Mutating a nanobody against a DUF4180 domain-containing protein

The target is a DUF4180 domain-containing protein: MPDVVRTRHGATVLMCAEDGPPITDEQSAVDLIGTLWGQDVRWLVLPVARLSEDFLVLRTRVAGAVVQKFQQYGFAVAVVGDITEQVAASTALRDFVYESNRGRQLWFVADEAELDARLSAAA

The starting binder is a nanobody, numbered sequentially rather than by an antibody scheme: QLQLVESGGGLVQAGGSMRLSCAASGSLDDHQMGWHRQAPGKQRELVAAILAGHGFYDDSVKGRFTISRDNTKNTVYLQMNSLKVEDTAVYYCARNEFLKGRKTYWGQGTQVTVSS

Co-folded model of the target and the binder:
């Protein structure tokens, strides 16, 4: 399935498919960004399955590198999916998720309903 | 103010090659650059873009066109090979700003005409 641009609650978002190229590093982030010319996309919506396993393992620094690259080009990121087990196993990830969800640059949400609630509140 | 000036267009026979240049008045390092084209009676369409050294191409030109950049000259190039009559258009250099309103800055355009 292709990644699809949608308007949700007044925001233009890229809804990324689960089966697209994995986002594993800065280069894969750049590859995704490069597809978006002419699109007024502000949010990149990434299912957890689209991310490498290392993304949620903070000591690998994958999440930091990827998110910083997206931020450099003005994109905010929403990670959609169940990460309960990973958060339970890592205090660092729990704290990172908590702090990220208080901002407007990186969200971790369980599903699209929570995504929509946040987009609506941010509008 | 950013200025983008295209050159290199003209008349070429089908099967031929042409290289377009786009001189920018500022640095290219942080920006996505691209070439769009507009044929008579049609909407302007993206032909090729370059971001962080990676080229992205419309399917109609893959394998025939190559976008590149020379940051020391603040210049973007479009090498067009195996030209077809349907490539006839005005070609515009553009810069895409990802920040603040996602503005696109346009050059004045250069005509490319491919004759059979």
């Amino acid at each position: 399935m292709p990644d699809v641009v949608r308007t949700r609650h007044g925001a233009t978002v890229l809804m990324c498919a689960e089966d697209g190229p994995p986002i594993t590093d800065e280069q894969s982030a750049v590859d995704l960004i490069g597809t978006l010319w002419g699109q007024d996309v502000r949010w990149l919506v990434l299912p957890v399955a689209r991310l490498s396993e290392d993304f949620l393992v903070l000591r690998t620094r994958v999440a930091g590198a990827v998110v910083q690259k997206f931020q450099q080009y003005g994109f905010a990121v929403a990670v959609v999916g169940d990460i309960t087990e990973q958060v339970a196993a890592s205090t660092a990830l729990r704290d990172f998720v908590y702090e990220s969800n208080r901002g407007r640059q990186l969200w971790f949400v369980a599903d699209e309903a929570e995504l929509d609630a946040r987009l609506s509140a941010a509008a | 103010q950013l200025q983008l000036v295209e050159s290199g267009g003209g008349l070429v026979q089908a099967g031929g090659s042409m290289r377009l240049s786009c001189a920018a008045s500022g640095s290219l390092d942080d920006h996505q650059m691209g070439w769009h084209r507009q044929a008579p009676g049609k909407q302007r369409e993206l032909v090729a873009a370059i971001l962080a050294g990676h080229g992205f191409y419309d399917d109609s030109v893959k394998g025939r066109f190559t976008i590149s950049r020379d940051n020391t000259k603040n210049t973007v190039y479009l090498q067009m090979n195996s030209l077809k009559v349907e490539d006839t258009a005005v070609y515009y250099c553009a810069r895409n700003e990802f920040l603040k309103g996602r503005k696109t800055y346009w050059g004045q355009g250069t005509q490319v005409t491919v004759s059979s």

All the structures and outcomes here are computed predictions, not laboratory measurements.

Does A94V give this binder better predicted affinity than the starting design has?

Prediction: No, poorer affinity. A94, in the binder's CDR3 loop, rests against target W37. With valine there, the binder cannot be placed on the target with confidence. A branched side chain may need more room than the tryptophan leaves.

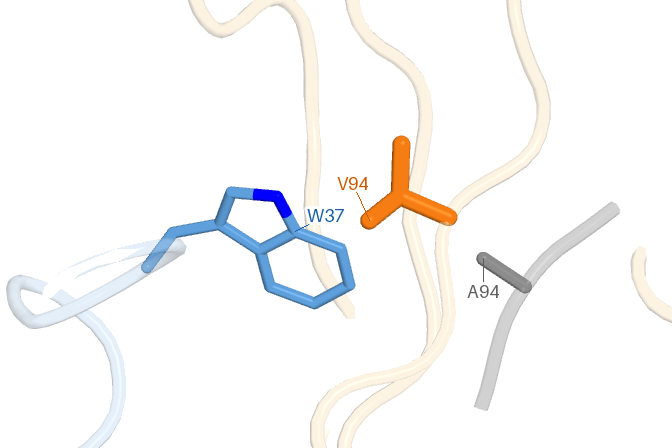
A94V beside target W37, with the old side chain in gray, the new one in orange and the target in blue. In every panel, a dashed line is a polar contact in that particular model; the text counts only contacts that most of the models share.

Is binding expected to be gained or reduced with L51I?

Prediction: Reduced. Binder L51, in CDR2, lies on a hydrophobic patch formed by target helix residues V30, I33 and Y73. The mutant has no reliably modelled position. Isoleucine is just as large and oily but branches nearer the backbone, so shape probably matters here.

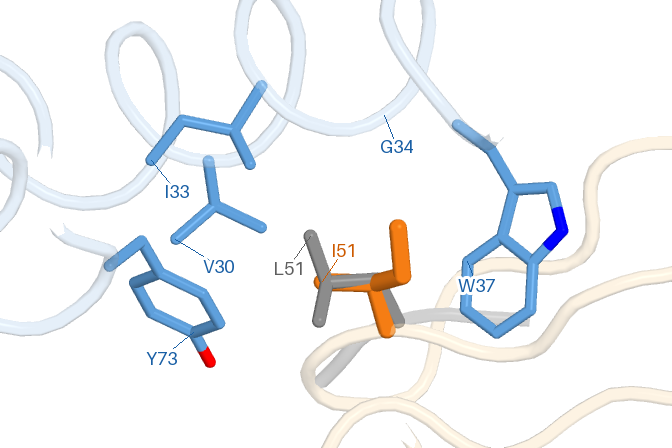
L51I with target V30, I33 and Y73.

Does A52E leave the binder's modelled hold on the target better or worse?

Prediction: Far better. In CDR2, A52 only grazes target V30. Glutamate packs against target V30 and Y73, forms a salt bridge with K69 and hydrogen bonds to Y73. Elsewhere, binder T104 gains a hydrogen bond to target W37. The longer, acidic side chain seems to reach polar partners that alanine cannot. This mutant becomes the running best, and A52E is carried forward.

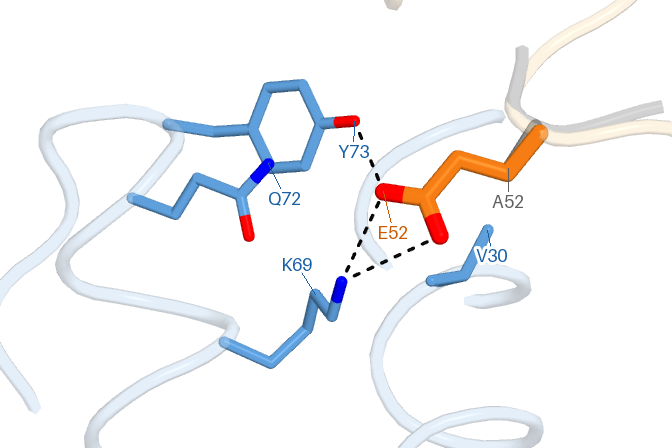
A52E among target V30, K69, Q72 and Y73.

Does R102G do anything to predicted binding at all?

Prediction: Yes, it strengthens it. R102, in CDR3, lies against target D40 and F75 and hydrogen bonds to the backbone of V41 and G74. Glycine gives these up and merely brushes target G38 and Q39. In exchange, binder H54 meets target V30, binder F98 meets target L36, and binder N96 hydrogen bonds to the backbone of target G38. Removing the arginine may let the rest of the interface settle closer. R102G joins A52E in the running best.

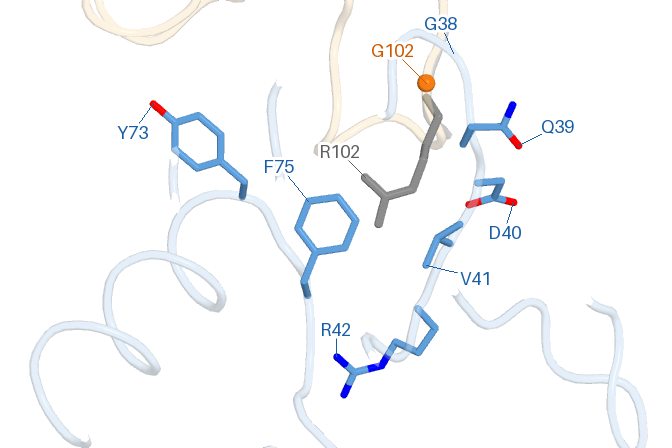
R102G near target G38, Q39, D40 and F75.

Does L51Y give better computed affinity than the running best has?

Prediction: No, much poorer affinity. Leucine fits against target V30, I33 and Y73, whereas the tyrosine mutant yields no trustworthy complex. A large ring with a polar tip is plausibly a poor match for that patch.

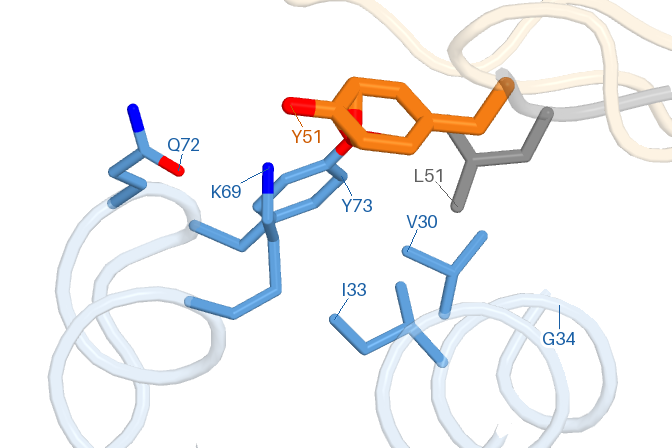
L51Y with target V30, I33, K69 and Y73.

Is modelled binding gained or reduced with A94F?

Prediction: Greatly reduced. Phenylalanine touches target W37, as alanine does. However, binder H54 loses its contact with target V30 and the hydrogen bond it makes to target D31 in the running best, and binder N96 loses its bond to the backbone of target G38. As with valine, extra bulk at position 94 may keep the binder from seating properly.

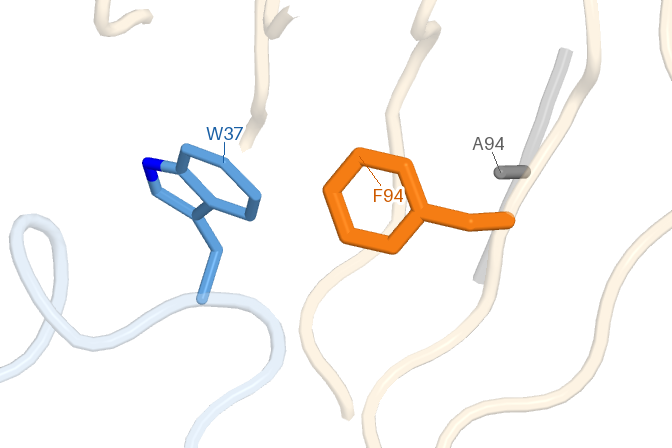
A94F beside target W37.

Is the binder expected to bind better or worse than the running best with F98L?

Prediction: Far worse. F98, in CDR3, spans target I33, L36, Y73 and F75, while leucine reaches only I33 and Y73. The hydrogen bonds from binder H54 to target D31 and from binder N96 to target G38 also disappear. Leucine is hydrophobic too, but it apparently cannot cover this surface as a flat ring does.

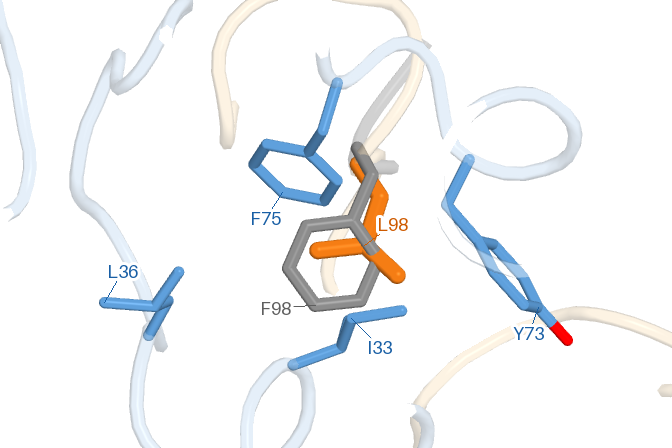
F98L among target I33, L36, Y73 and F75.

Does G34H in the binder have any effect on computed binding?

Prediction: Yes, it weakens it sharply. The binder's G34, in CDR1, makes only faint contact with target W37. With histidine, no dependable arrangement of the complex emerges. Glycine may be useful here for the space it leaves beside the tryptophan.

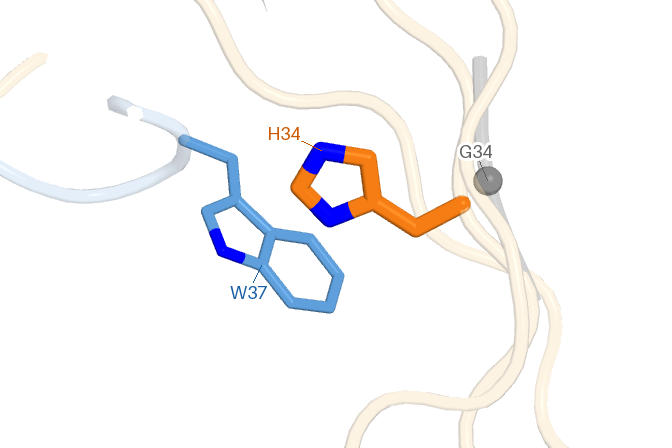
Binder mutation G34H beside target W37.

Do Q32M and N96V together give better predicted affinity than the running best has?

Prediction: No, poorer affinity. Q32 in CDR1 and N96 in CDR3 both touch target W37, and they hydrogen bond to the target backbone at G34 and G38, respectively. Methionine and valine touch the same residues, but their side chains cannot make those bonds. Binder T104 also loses its hydrogen bond to target W37, while binder D30 gains one to target Q72. The lost bonds may be the cost, though this mutant cannot assign it to either mutation.

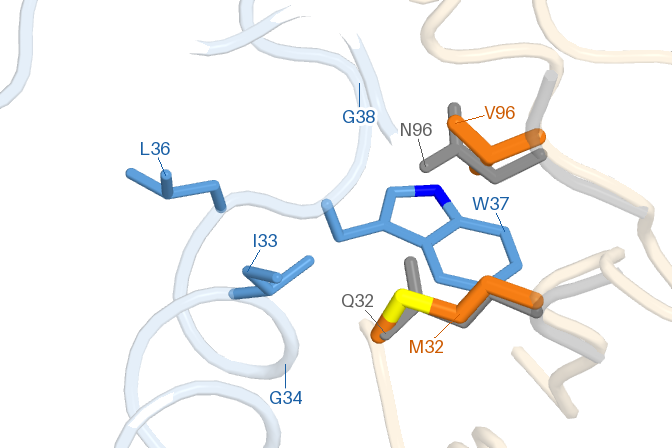
N96V and Q32M around target G34, W37 and G38.

Is predicted binding gained or reduced with D30L and L51Y?

Prediction: Greatly reduced. In the running best, D30 in CDR1 skims target Q72 and Y73, and binder L51 sits on its hydrophobic patch. The mutant's placement is too uncertain to read contacts from. L51Y is very damaging alone and could account for the result, so little can be concluded about D30L.

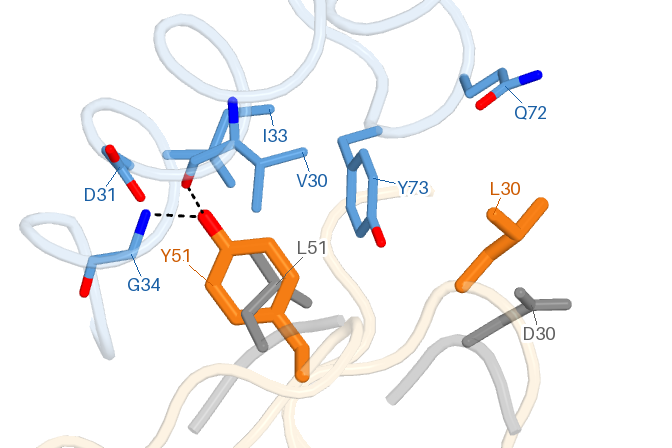
L51Y and D30L with target V30, I33, Q72 and Y73.

Does H54S leave modelled binding better or worse than that of the running best?

Prediction: Neither; binding looks about equal. H54, in CDR2, leans on target Q27 and V30 and hydrogen bonds to target D31. Serine keeps the bond and drops the packing, which suggests that the ring is dispensable. The running best keeps H54.

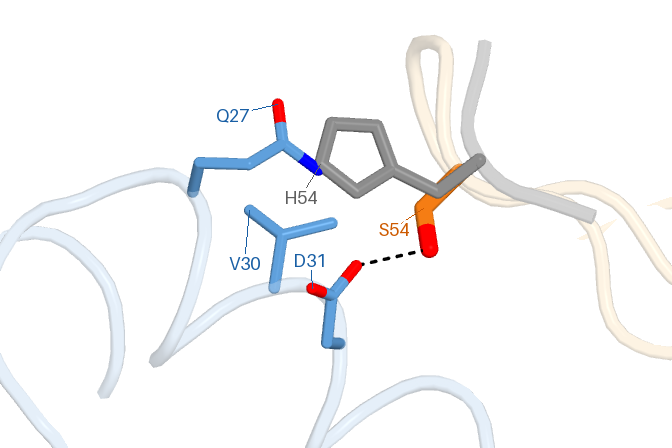
H54S near target Q27, V30 and D31.

Does pairing H54S with T104E do anything to predicted binding?

Prediction: Not really, it's neutral. Serine again bonds to target D31. In CDR3, T104 both packs against target W37 and hydrogen bonds to it; glutamate retains a hydrogen bond to W37 but packs against target G38 instead. Binder D30 gains a bond to target Q72, while binder F56 loses contact with target D31 and G34. The gains and losses may cancel, and neither mutation is carried forward.

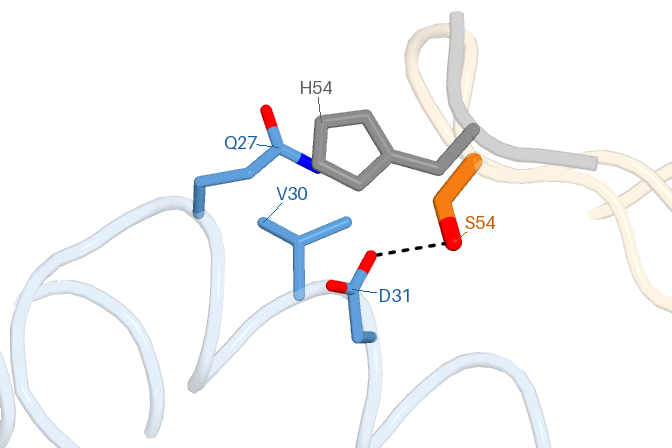
H54S in the paired mutant, with target Q27, V30 and D31.

Do L51V and G102D give better computed affinity than the running best has?

Prediction: No, much poorer affinity. Valine shortens the binder side chain that meets target V30, I33 and Y73, and aspartate adds charge where glycine lightly touches target G38 and Q39. No convincing complex is obtained, so contacts cannot separate the effects. The loss agrees with the other replacements of L51, but G102D may contribute too.

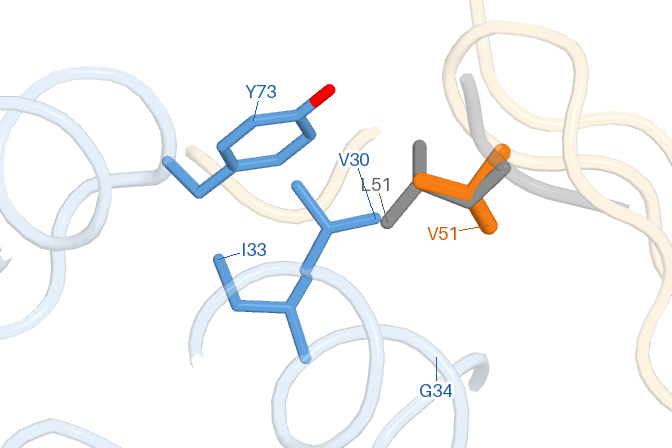
L51V with target V30, I33, G34 and Y73.

Is binding expected to be gained or reduced with F98W?

Prediction: Greatly reduced. Tryptophan touches target I33, L36, Y73 and F75, just as phenylalanine does, yet binder H54 and N96 lose their hydrogen bonds to target D31 and G38. The same bonds vanish with the smaller leucine. Phenylalanine may have the size that fills this site without shifting the rest of the binder.

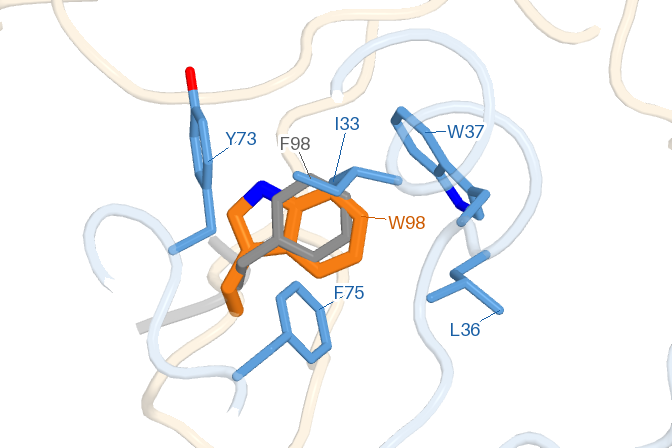
F98W among target I33, L36, Y73 and F75.

Does M33V leave the binder's predicted hold better or worse than that of the running best?

Prediction: Far worse. Binder M33, in CDR1, has only marginal contact with target W37, and so does valine, so the contacts do not explain the loss. One possibility is that methionine supports the nanobody's own structure beneath the interface.

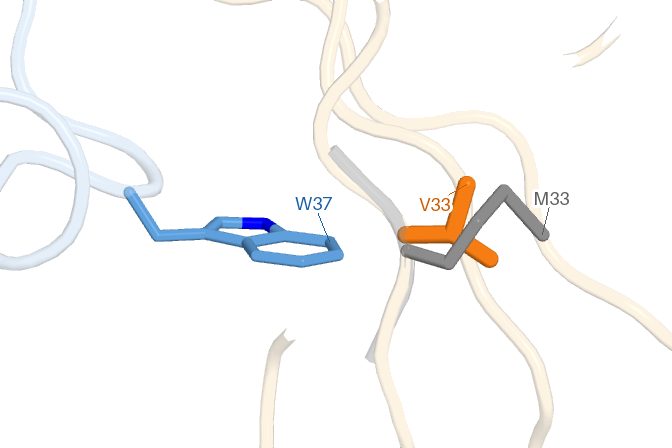
M33V near target W37.

Does N96L change computed binding at all?

Prediction: Yes, it weakens it greatly. Leucine stays against target W37 but cannot reproduce asparagine's hydrogen bond to the backbone of target G38. Binder F98 loses contact with target L36 and binder T104 loses its bond to target W37, although binder D30 gains one to target Q72. Together with the mutant containing N96V, this suggests that position 96 needs its polar amide.

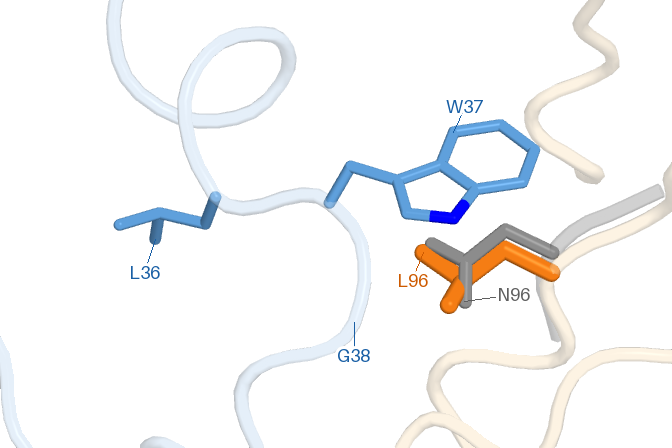
N96L beside target L36, W37 and G38.

Do Q32M and H54T give better predicted affinity than the running best has?

Prediction: Yes, better affinity. Methionine trades glutamine's hydrogen bond to the backbone of target G34 for packing against that residue, and stays on target W37. Threonine gives up histidine's packing and its bond to target D31, and hydrogen bonds to target Q27 instead. Binder D30 gains a bond to target Q72, and binder E52 now packs against target K69. Neither mutation is tested alone, so the credit belongs to the pair, and both enter the running best.

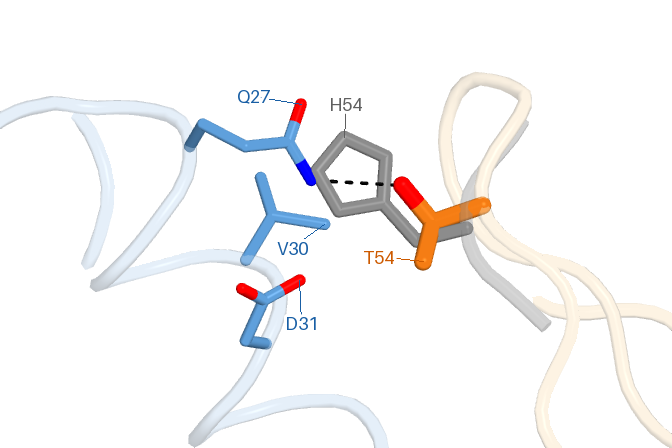
H54T near target Q27, V30 and D31.

The best design overall carries Q32M, A52E, H54T and R102G, and is predicted to bind far better than the start: QLQLVESGGGLVQAGGSMRLSCAASGSLDDHMMGWHRQAPGKQRELVAAILEGTGFYDDSVKGRFTISRDNTKNTVYLQMNSLKVEDTAVYYCARNEFLKGGKTYWGQGTQVTVSS

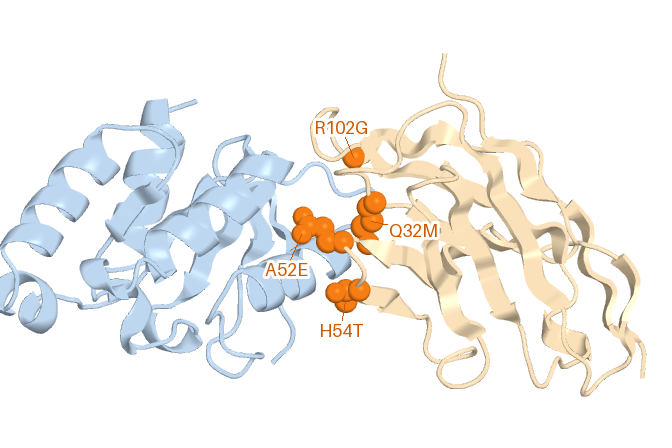
The whole final complex, with the target in pale blue, the binder in pale orange and the side chains that differ from the start as orange spheres.

The predictions favor a binder that surrounds target W37 without crowding it. In the confidently modelled final interface, that tryptophan meets binder M32, A49, A94, N96 and T104, along with framework residues H36 and L46. Small residues are preferred at binder positions 34 and 94, and asparagine at 96, where it can hydrogen bond to the target backbone. On the neighboring hydrophobic surface, shape appears decisive: leucine at 51 suits target V30, I33 and Y73, and phenylalanine at 98 suits target I33, L36, Y73 and F75.

Around that core, the predictions favor glutamate at binder position 52, within reach of target K69 and Y73, and glycine over arginine at 102. Position 54 accepts a small polar side chain, with serine neutral and threonine favorable in company with M32. Glutamate at 104 is tolerated alongside H54S but brings no gain.

The predictions argue against adding bulk at binder positions 34 and 94, making 96 hydrophobic, or exchanging L51 or F98 even for a chemically similar residue. They also favor keeping M33 over valine, a reminder that a residue with little contact is not necessarily free to change.